An aspartate at the end of a helix, just before a glycine-proline-glycine loop, marks this site on the ArsR family transcriptional regulator of Murinocardiopsis flavida.

Target sequence: MIFMLTSEQRLSAIHRLGRALADPTRCRLLLALLDGPGYPAQLADDLGLTRQNVSNHLACLRECGLVGTSARGRQVSYALVDDSLAHALNDLLRVVWGTAAEHVPPGETVPVAPS

The binder is a nanobody, with residues numbered sequentially along the chain: QVQLVESGGGLVQAGGSLRLSCAASGRSIRDYRYGWFRQAQGKEREFVATISGRRDFPYYTNSVKGRFTISRDDATNTVYLQMNSLKPEDTAIYYCAAVNYKYVVFYDDPSSYHYWGQGTQVTVSS

Modelled complex:
């Protein structure tokens, strides 16, 4: 027996994902977590936000099924739920970014292109 | 500028192990994402593994998961690739690559990396 989503379940899932991604802070958190797991204090420092604000957004991302948690003593570490999400985020960026290789910030050298 | 020098390649029998090293100089290793790529004769350069400079979090291509481990050592500014259970299809020139973490868009794409080493040959015999 194969588990399948109805048309309504598929719409609800993608709509909830879209609402999770619409907030710039949640997007910044997801992109930061591509570099690995983090504690709310570390993520807050990295993003220049309050710890409470970051914690609230991480809770929202967890409810949406995008991040998971691991207890580390009295602290909680957050990570992307699995490698599939990391690949999906990269694929979304490829779809909407276009020509990322042509974007070279001032003062940086252009890559000598391998392969 | 970052300069990368690979070492540790060689000839090994199938099932064996090798550890590749990538010595980085010029800037703090913490500012860069590092990757290992490989190129077999007559083929395009392909992604093997990457590790972030800030959180030591790895990603691997599927064919090496469970066999290869990427790591880094801040004290020596060195990135490692531990290769276990080697197979003949792992034979390739292995390249270390780096990019400042602020420019990483596609960690598994060679075009995202700005600095490259000269490569080290790994040959796995049956």
């Amino acid at each position: 027996m194969i588990f399948m989503l109805t048309s309504e379940q598929r719409l609800s899932a993608i709509h909830r994902l879209g609402r999770a991604l619409a907030d710039p802070t949640r997007c910044r958190l997801l992109l930061a977590l591509l570099d690995g797991p983090g504690y709310p204090a570390q993520l807050a420092d990295d993003l220049g936000l309050t710890r409470q604000n970051v914690s609230n957004h991480l809770a929202c991302l967890r409810e949406c099924g995008l991040v998971g948690t691991s207890a580390r003593g009295r602290q909680v570490s957050y990570a992307l739920v699995d490698d599939s999400l990391a690949h999906a985020l990269n694929d979304l960026l490829r779809v909407v970014w276009g020509t990322a290789a042509e974007h070279v910030p001032p003062g940086e050298t252009v890559p000598v292109a391998p392969s | 500028q970052v300069q990368l020098v690979e070492s540790g390649g060689g000839l090994v029998q199938a099932g064996g192990s090798l550890r590749l090293s990538c010595a980085a100089s010029g800037r703090s290793i913490r500012d860069y994402r590092y990757g290992w790529f490989r190129q077999a004769q007559g083929k395009e350069r392909e992604f093997v593994a990457t590790i972030s400079g800030r959180r030591d979090f790895p990603y691997y291509t599927n064919s090496v998961k469970g066999r290869f481990t990427i790591s880094r050592d801040d004290a020596t500014n060195t990135v490692y690739l531990q290769m276990n259970s080697l197979k003949p299809e792992d034979t390739a020139i292995y390249y270390c690559a780096a990019v400042n973490y602020k420019y990483v868009v596609f960690y598994d794409d060679p075009s995202s990396y700005h600095y490259w080493g000269q490569g080290t040959q790994v040959t796995v015999s049956s």

Structures and changes in binding alike are computed, and none is confirmed by experiment. Each step mutates the incumbent, the best binder so far.

## Step 1: Phe57 and Tyr101

Problem. The starting design has no reliable pose, so its contacts are unknown. Is a variant with Phe57→His in CDR2 and Tyr101→Trp in CDR3 better, worse or the same?

Solution. Better, by prediction, and both mutations are kept. His57 rests against target Gly36 and Pro37 and hydrogen-bonds to Asp83, while Trp101 makes no lasting contact. Neither mutation can be credited alone.

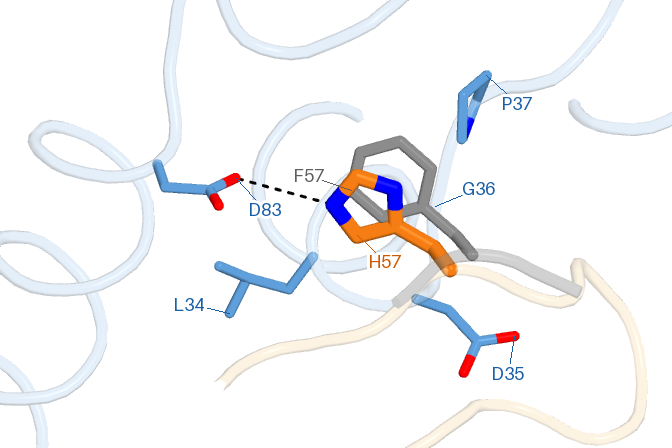
Phe57→His near target Asp35, Gly36, Pro37 and Asp83, with the old side chain gray, the new one orange and target residues blue. Throughout, dashed lines are the polar contacts of just the one model drawn; a bond that most other predictions lack is treated as absent in the text.

## Step 2: Ser52 and Arg54

Problem. In CDR2, Ser52 touches target Asp35 and hydrogen-bonds to its backbone, while Arg54 forms a salt bridge with target Asp46. Suppose Ser52→Tyr and Arg54→Tyr are introduced. What happens to binding?

Solution. It is predicted to weaken sharply, and no convincing pose remains. A ring may not fit the small serine's space, though either mutation could be responsible.

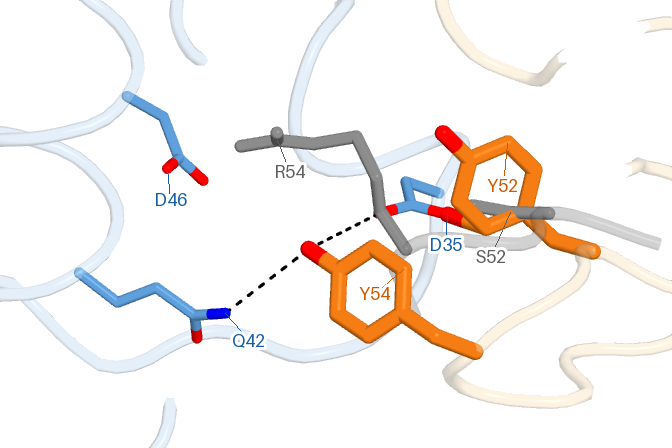
Ser52→Tyr and Arg54→Tyr near target Asp35, Gln42 and Asp46.

## Step 3: Arg54

Problem. How does binding shift if the binder takes on Arg54→Lys, shortening the side chain that pairs with target Asp46?

Solution. Little shift is predicted, and the incumbent stays. Lys54 only grazes Asp46, which suggests that this salt bridge contributes little.

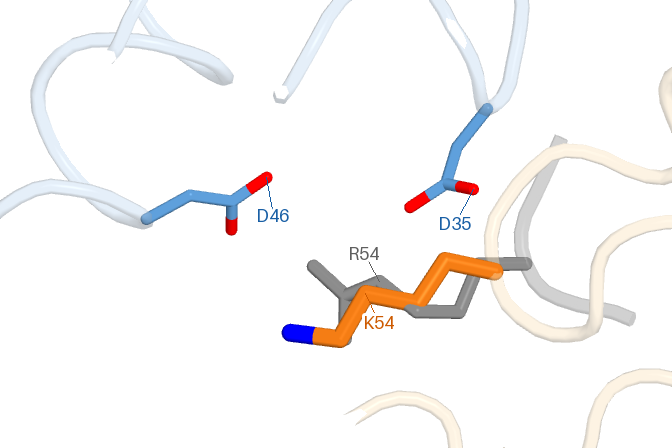
Arg54→Lys near target Asp35 and Asp46.

## Step 4: Tyr107

Problem. Tyr107 in CDR3 hydrogen-bonds to His87 and lies against Asn90, both on a target helix. Which binds more tightly, the Tyr107→Asn variant or the incumbent?

Solution. The incumbent, as modelled. The variant has no dependable pose. Asparagine can form hydrogen bonds but probably lacks the reach and surface to cover this helix.

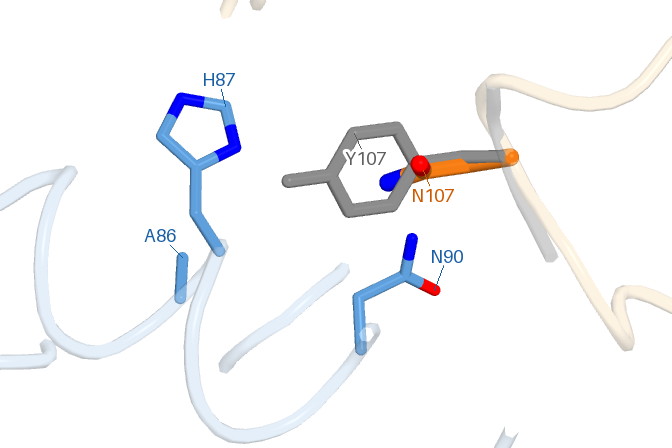
Tyr107→Asn, overlaid on the incumbent's pose, near target Ala86, His87 and Asn90.

## Step 5: Tyr103 and Tyr107

Problem. Tyr103 in CDR3 has no stable contact, whereas Tyr107 meets target His87 and Asn90. Is Tyr103→Phe with Tyr107→Asn better, worse or the same?

Solution. Worse, by prediction, and the pose is again uncertain. The result resembles Tyr107→Asn alone, so Phe103 apparently offers no rescue.

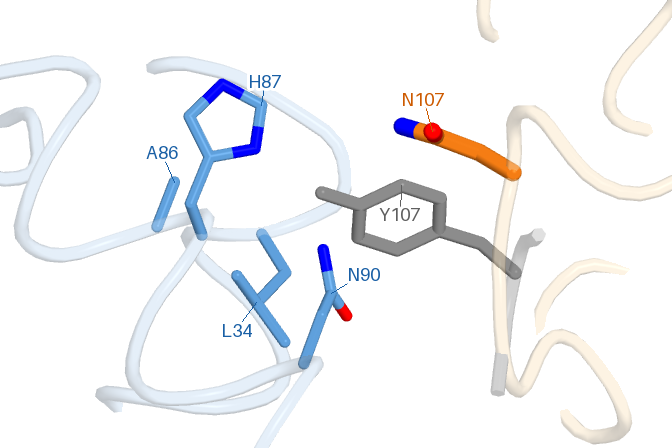
Tyr107→Asn near target Leu34, Ala86, His87 and Asn90.

## Step 6: Arg55

Problem. Arg55 in CDR2 hydrogen-bonds to the target backbone at Ala32 and Gly36, leans on Asp35 and Gly36, and forms a salt bridge with Asp46. Suppose Arg55→Ile is introduced. What happens?

Solution. Predicted binding falls steeply, with no reliable pose. Isoleucine's branched, nonpolar side chain cannot form hydrogen bonds, which probably suits this polar loop poorly.

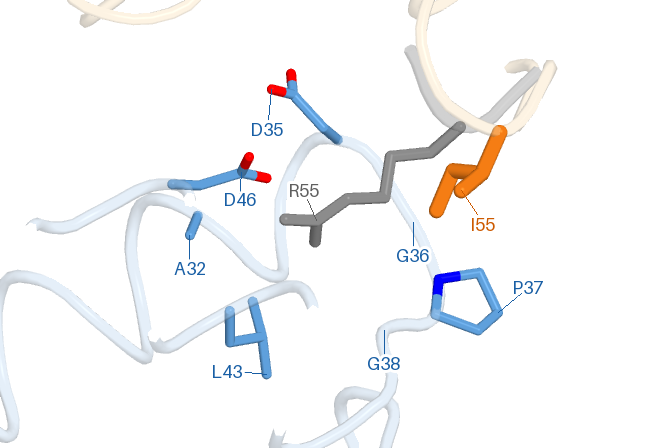
Arg55→Ile near target Ala32, Asp35, Gly36 and Asp46.

## Step 7: Tyr103

Problem. Binder Tyr103 has no steady partner on the target. How does binding shift with Tyr103→Trp?

Solution. It is expected to stay about level, so the mutation is dropped. Trp103 touches target Pro105 and Glu108 and hydrogen-bonds to the latter. These lie in the target's tail, which may be too mobile to reward contact.

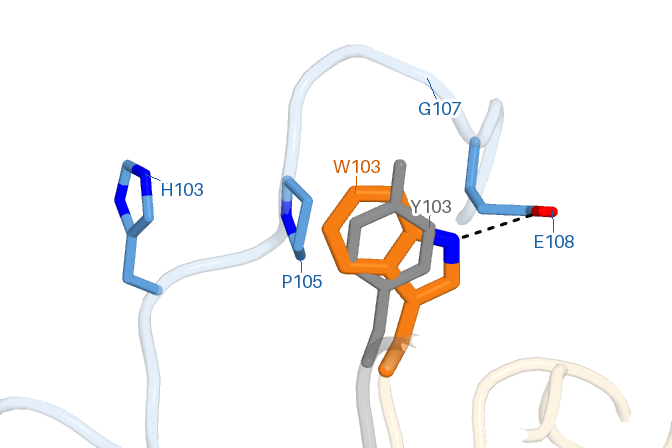
Tyr103→Trp near target His103, Pro105, Gly107 and Glu108.

## Step 8: Ser52

Problem. Binder Ser52 sits against target Asp35, bonded to its backbone. Compare Ser52→Arg with the incumbent: which binds more tightly?

Solution. The incumbent, by a wide predicted margin. The variant cannot be placed with confidence. Although arginine complements aspartate in charge, this close approach seems to need a small side chain.

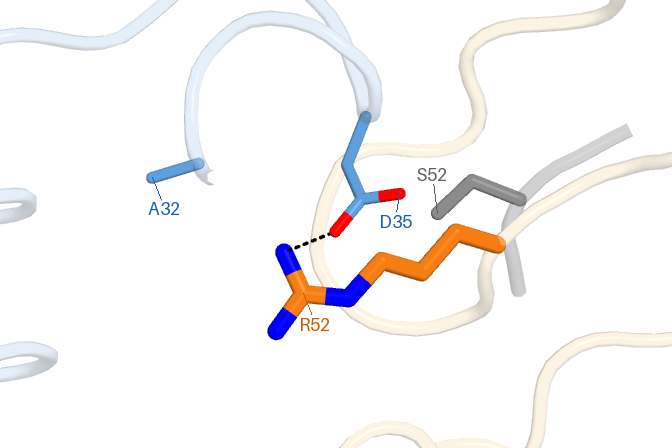
Ser52→Arg near target Ala32 and Asp35.

## Step 9: Arg55

Problem. Binder Arg55 engages target Ala32, Asp35, Gly36 and Asp46. Is Arg55→His better, worse or the same?

Solution. About the same, as computed, and arginine stays. His55 still lies against target Asp35 and Gly36 and hydrogen-bonds to Asp35, whose backbone gains a bond from binder Arg33. These bonds may offset the lost salt bridge and backbone bonds.

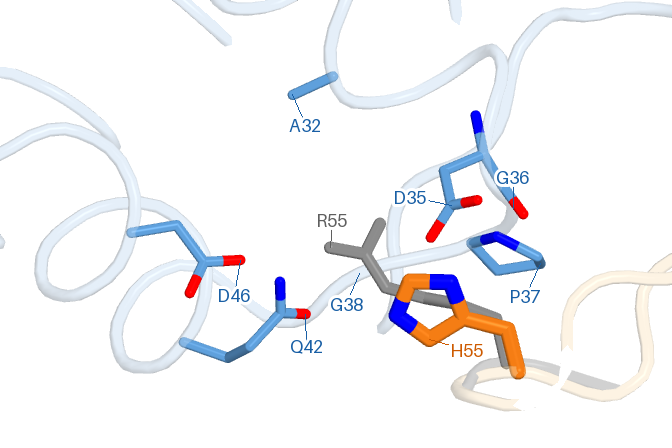
Arg55→His near target Ala32, Asp35, Gly36 and Asp46.

## Step 10: Arg55 and Phe106

Problem. Arg55 holds the target's Gly36 loop and Asp46, while Phe106 in CDR3 rests on target Leu93, Arg94 and Trp97. Suppose Arg55→Thr and Phe106→Glu are introduced. What happens?

Solution. Binding is predicted to weaken greatly, leaving no credible pose. Threonine may be too short for the loop, and glutamate brings charge to a largely hydrophobic patch. Their effects cannot be separated.

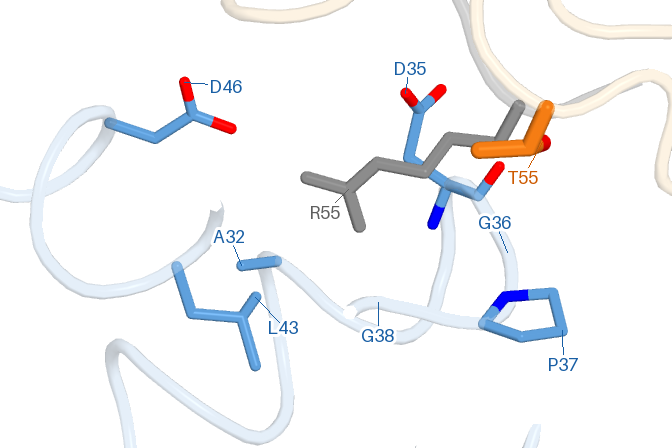
Arg55→Thr, overlaid on the incumbent's pose, near target Ala32, Asp35, Gly36 and Asp46.

## Step 11: Tyr107 and Tyr115

Problem. In CDR3, Tyr107 meets target His87 and Asn90, and Tyr115 has no persistent contact. How does binding shift with Tyr107→Ser and Tyr115→Asp?

Solution. It drops sharply in the prediction, and the pose becomes uncertain. Losing the ring at 107 plausibly hurts, as in step 4, and Asp115 may also disturb the binder's own loop.

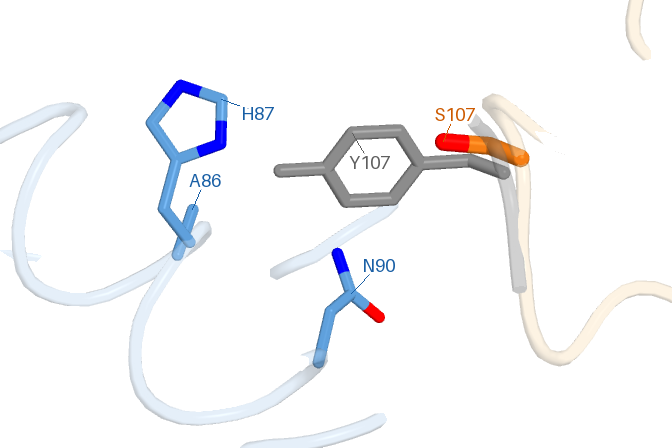
Tyr107→Ser near target Ala86, His87 and Asn90.

## Step 12: Tyr107

Problem. Binder Tyr107 hydrogen-bonds to target His87 and touches Asn90. Which binds more tightly, the Tyr107→Trp variant or the incumbent?

Solution. The variant is predicted to, and becomes the incumbent. Trp107 spreads across target Leu34, Ala86, His87 and Asn90. Its broader ring apparently outweighs losing both the hydrogen bond and binder Val105's contact with target Trp97.

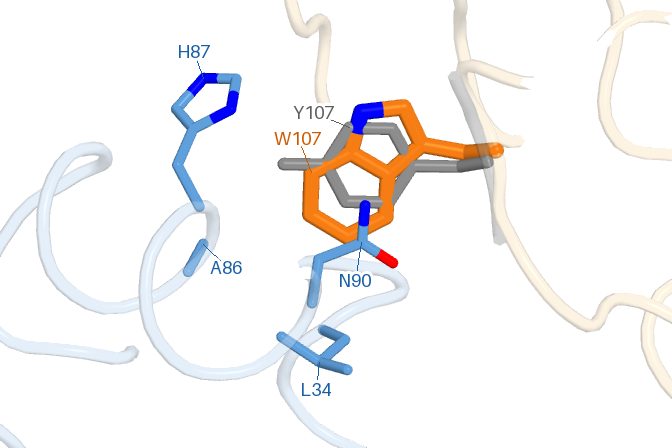
Tyr107→Trp near target Leu34, Ala86, His87 and Asn90.

## Step 13: His57 and Trp107

Problem. His57 touches target Gly36 and Pro37 and bonds to Asp83, while Trp107 covers target Leu34, Ala86, His87 and Asn90. Is His57→Phe with Trp107→Phe better, worse or the same?

Solution. Worse, as modelled. Phe57 keeps the loop contacts without the Asp83 bond, and Phe107 reaches only His87 and Asn90. Binder Ser52 and Arg55 each lose a hydrogen bond, while Arg33 gains one. Reduced coverage and bonding may both contribute.

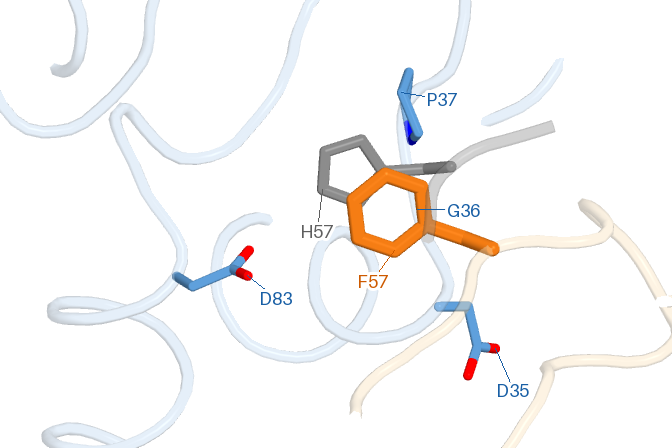
His57→Phe near target Asp35, Gly36, Pro37 and Asp83.

## Step 14: Arg55 and Asp108

Problem. Arg55 contacts target Asp35, Gly36 and Asp46. Asp108 in CDR3 hydrogen-bonds to target Asn90 and pairs with Arg94. Suppose Arg55→Lys and Asp108→Ser are introduced. What happens?

Solution. Predicted binding weakens, and the pose shifts. Lys55 stays on the loop, bonding to target Pro37's backbone, and Ser108 keeps the Asn90 bond. Both salt bridges disappear, along with hydrogen bonds from binder Ser52 and His57, which together may explain the decline.

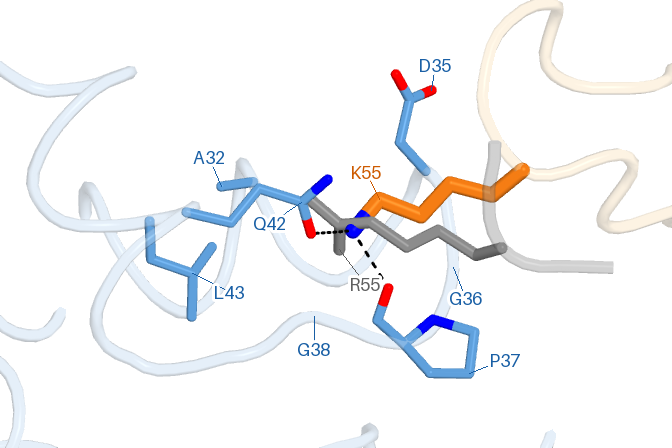
Arg55→Lys near target Asp35, Gly36 and Pro37.

## Step 15: His57

Problem. Binder His57 lies on target Gly36 and Pro37 and bonds to Asp83. How does binding shift with His57→Val?

Solution. It is predicted to weaken greatly, with no trustworthy pose. A flat ring probably fits against this loop better than a short, branched side chain.

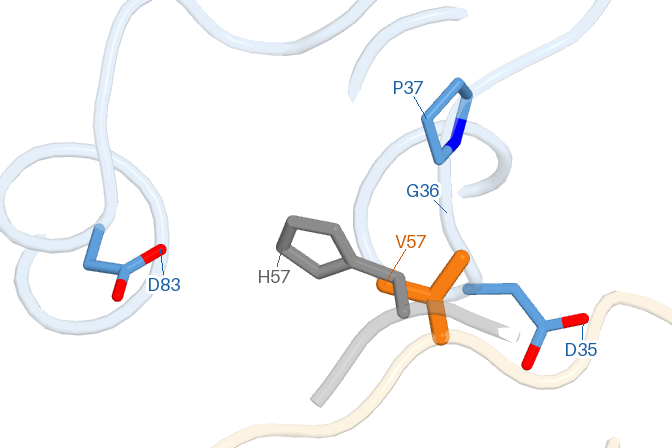
His57→Val near target Asp35, Gly36, Pro37 and Asp83.

## Step 16: Phe106

Problem. Binder Phe106 rests on target Leu93, Arg94 and Trp97. Compare Phe106→Ile with the incumbent: which binds more tightly?

Solution. The variant, by a large predicted margin, and it becomes the incumbent. Ile106 touches only Leu93 and Arg94. Elsewhere, Val104 reaches target Leu31, Arg55 bonds to target Pro37's backbone, and His57 meets target Asp35. His57 lets go of target Pro37 and Asp83, and binder Ser52 loses a bond to Asp35. The smaller side chain may let the binder settle better, but these trades do not clearly explain so large a gain.

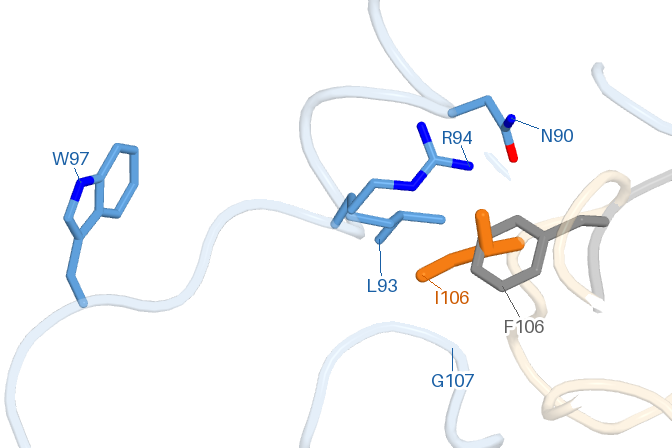
Phe106→Ile near target Leu93, Arg94 and Trp97.

## Step 17: Arg55

Problem. Binder Arg55 now bonds to the target backbone at Ala32, Gly36 and Pro37, touches Asp35 and Gln42, and pairs with Asp46. Is Arg55→Lys alone better, worse or the same?

Solution. Worse, by prediction. Lys55 keeps the Gly36 and Pro37 bonds but loses Ala32, Gln42 and Asp46. The pose shifts, bringing binder Asp108 near the like-charged target Asp91. Charge alone seems unable to replace arginine's flat array of hydrogen-bond donors.

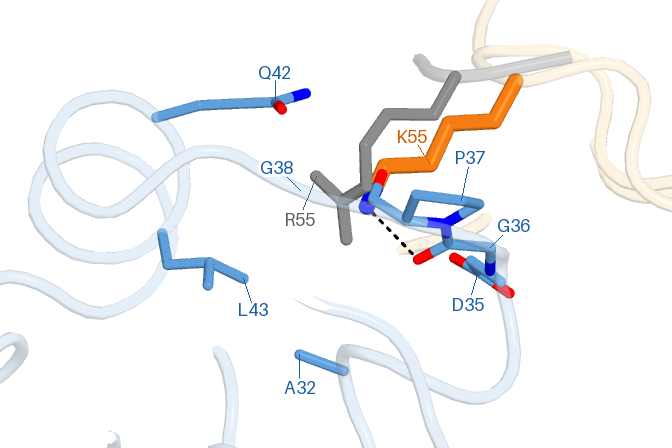
Arg55→Lys near target Ala32, Gly36, Pro37 and Gln42.

## What the target wants

The best design carries Phe57→His, Tyr101→Trp, Phe106→Ile and Tyr107→Trp. It has a confidently modelled interface and is predicted to bind far better than the start.

Final sequence: QVQLVESGGGLVQAGGSLRLSCAASGRSIRDYRYGWFRQAQGKEREFVATISGRRDHPYYTNSVKGRFTISRDDATNTVYLQMNSLKPEDTAIYYCAAVNWKYVVIWDDPSSYHYWGQGTQVTVSS

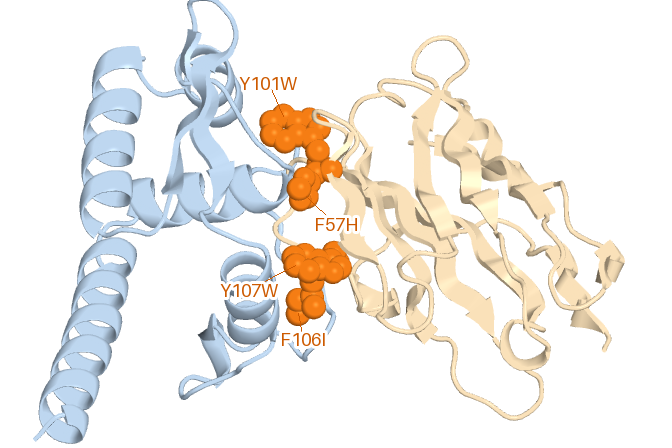
The final complex, with the target pale blue, the binder pale orange and the mutated side chains as orange spheres.

Around target Asp35 and the adjoining loop, the predictions favor a CDR2 with small Ser52, a ring such as histidine at 57, and a flat hydrogen-bond donor at 55, where histidine roughly matches arginine. Along the target helix from Ala86 to Arg94, they favor a CDR3 with compact, hydrophobic Ile106 and broad, aromatic Trp107. Binder Asp108 pairs with target Arg94, though its value is never isolated, and binder positions 54 and 103 tolerate conservative mutations.

The predictions argue against bulk at binder position 52, isoleucine or lysine at 55, valine at 57, and small polar side chains at 107.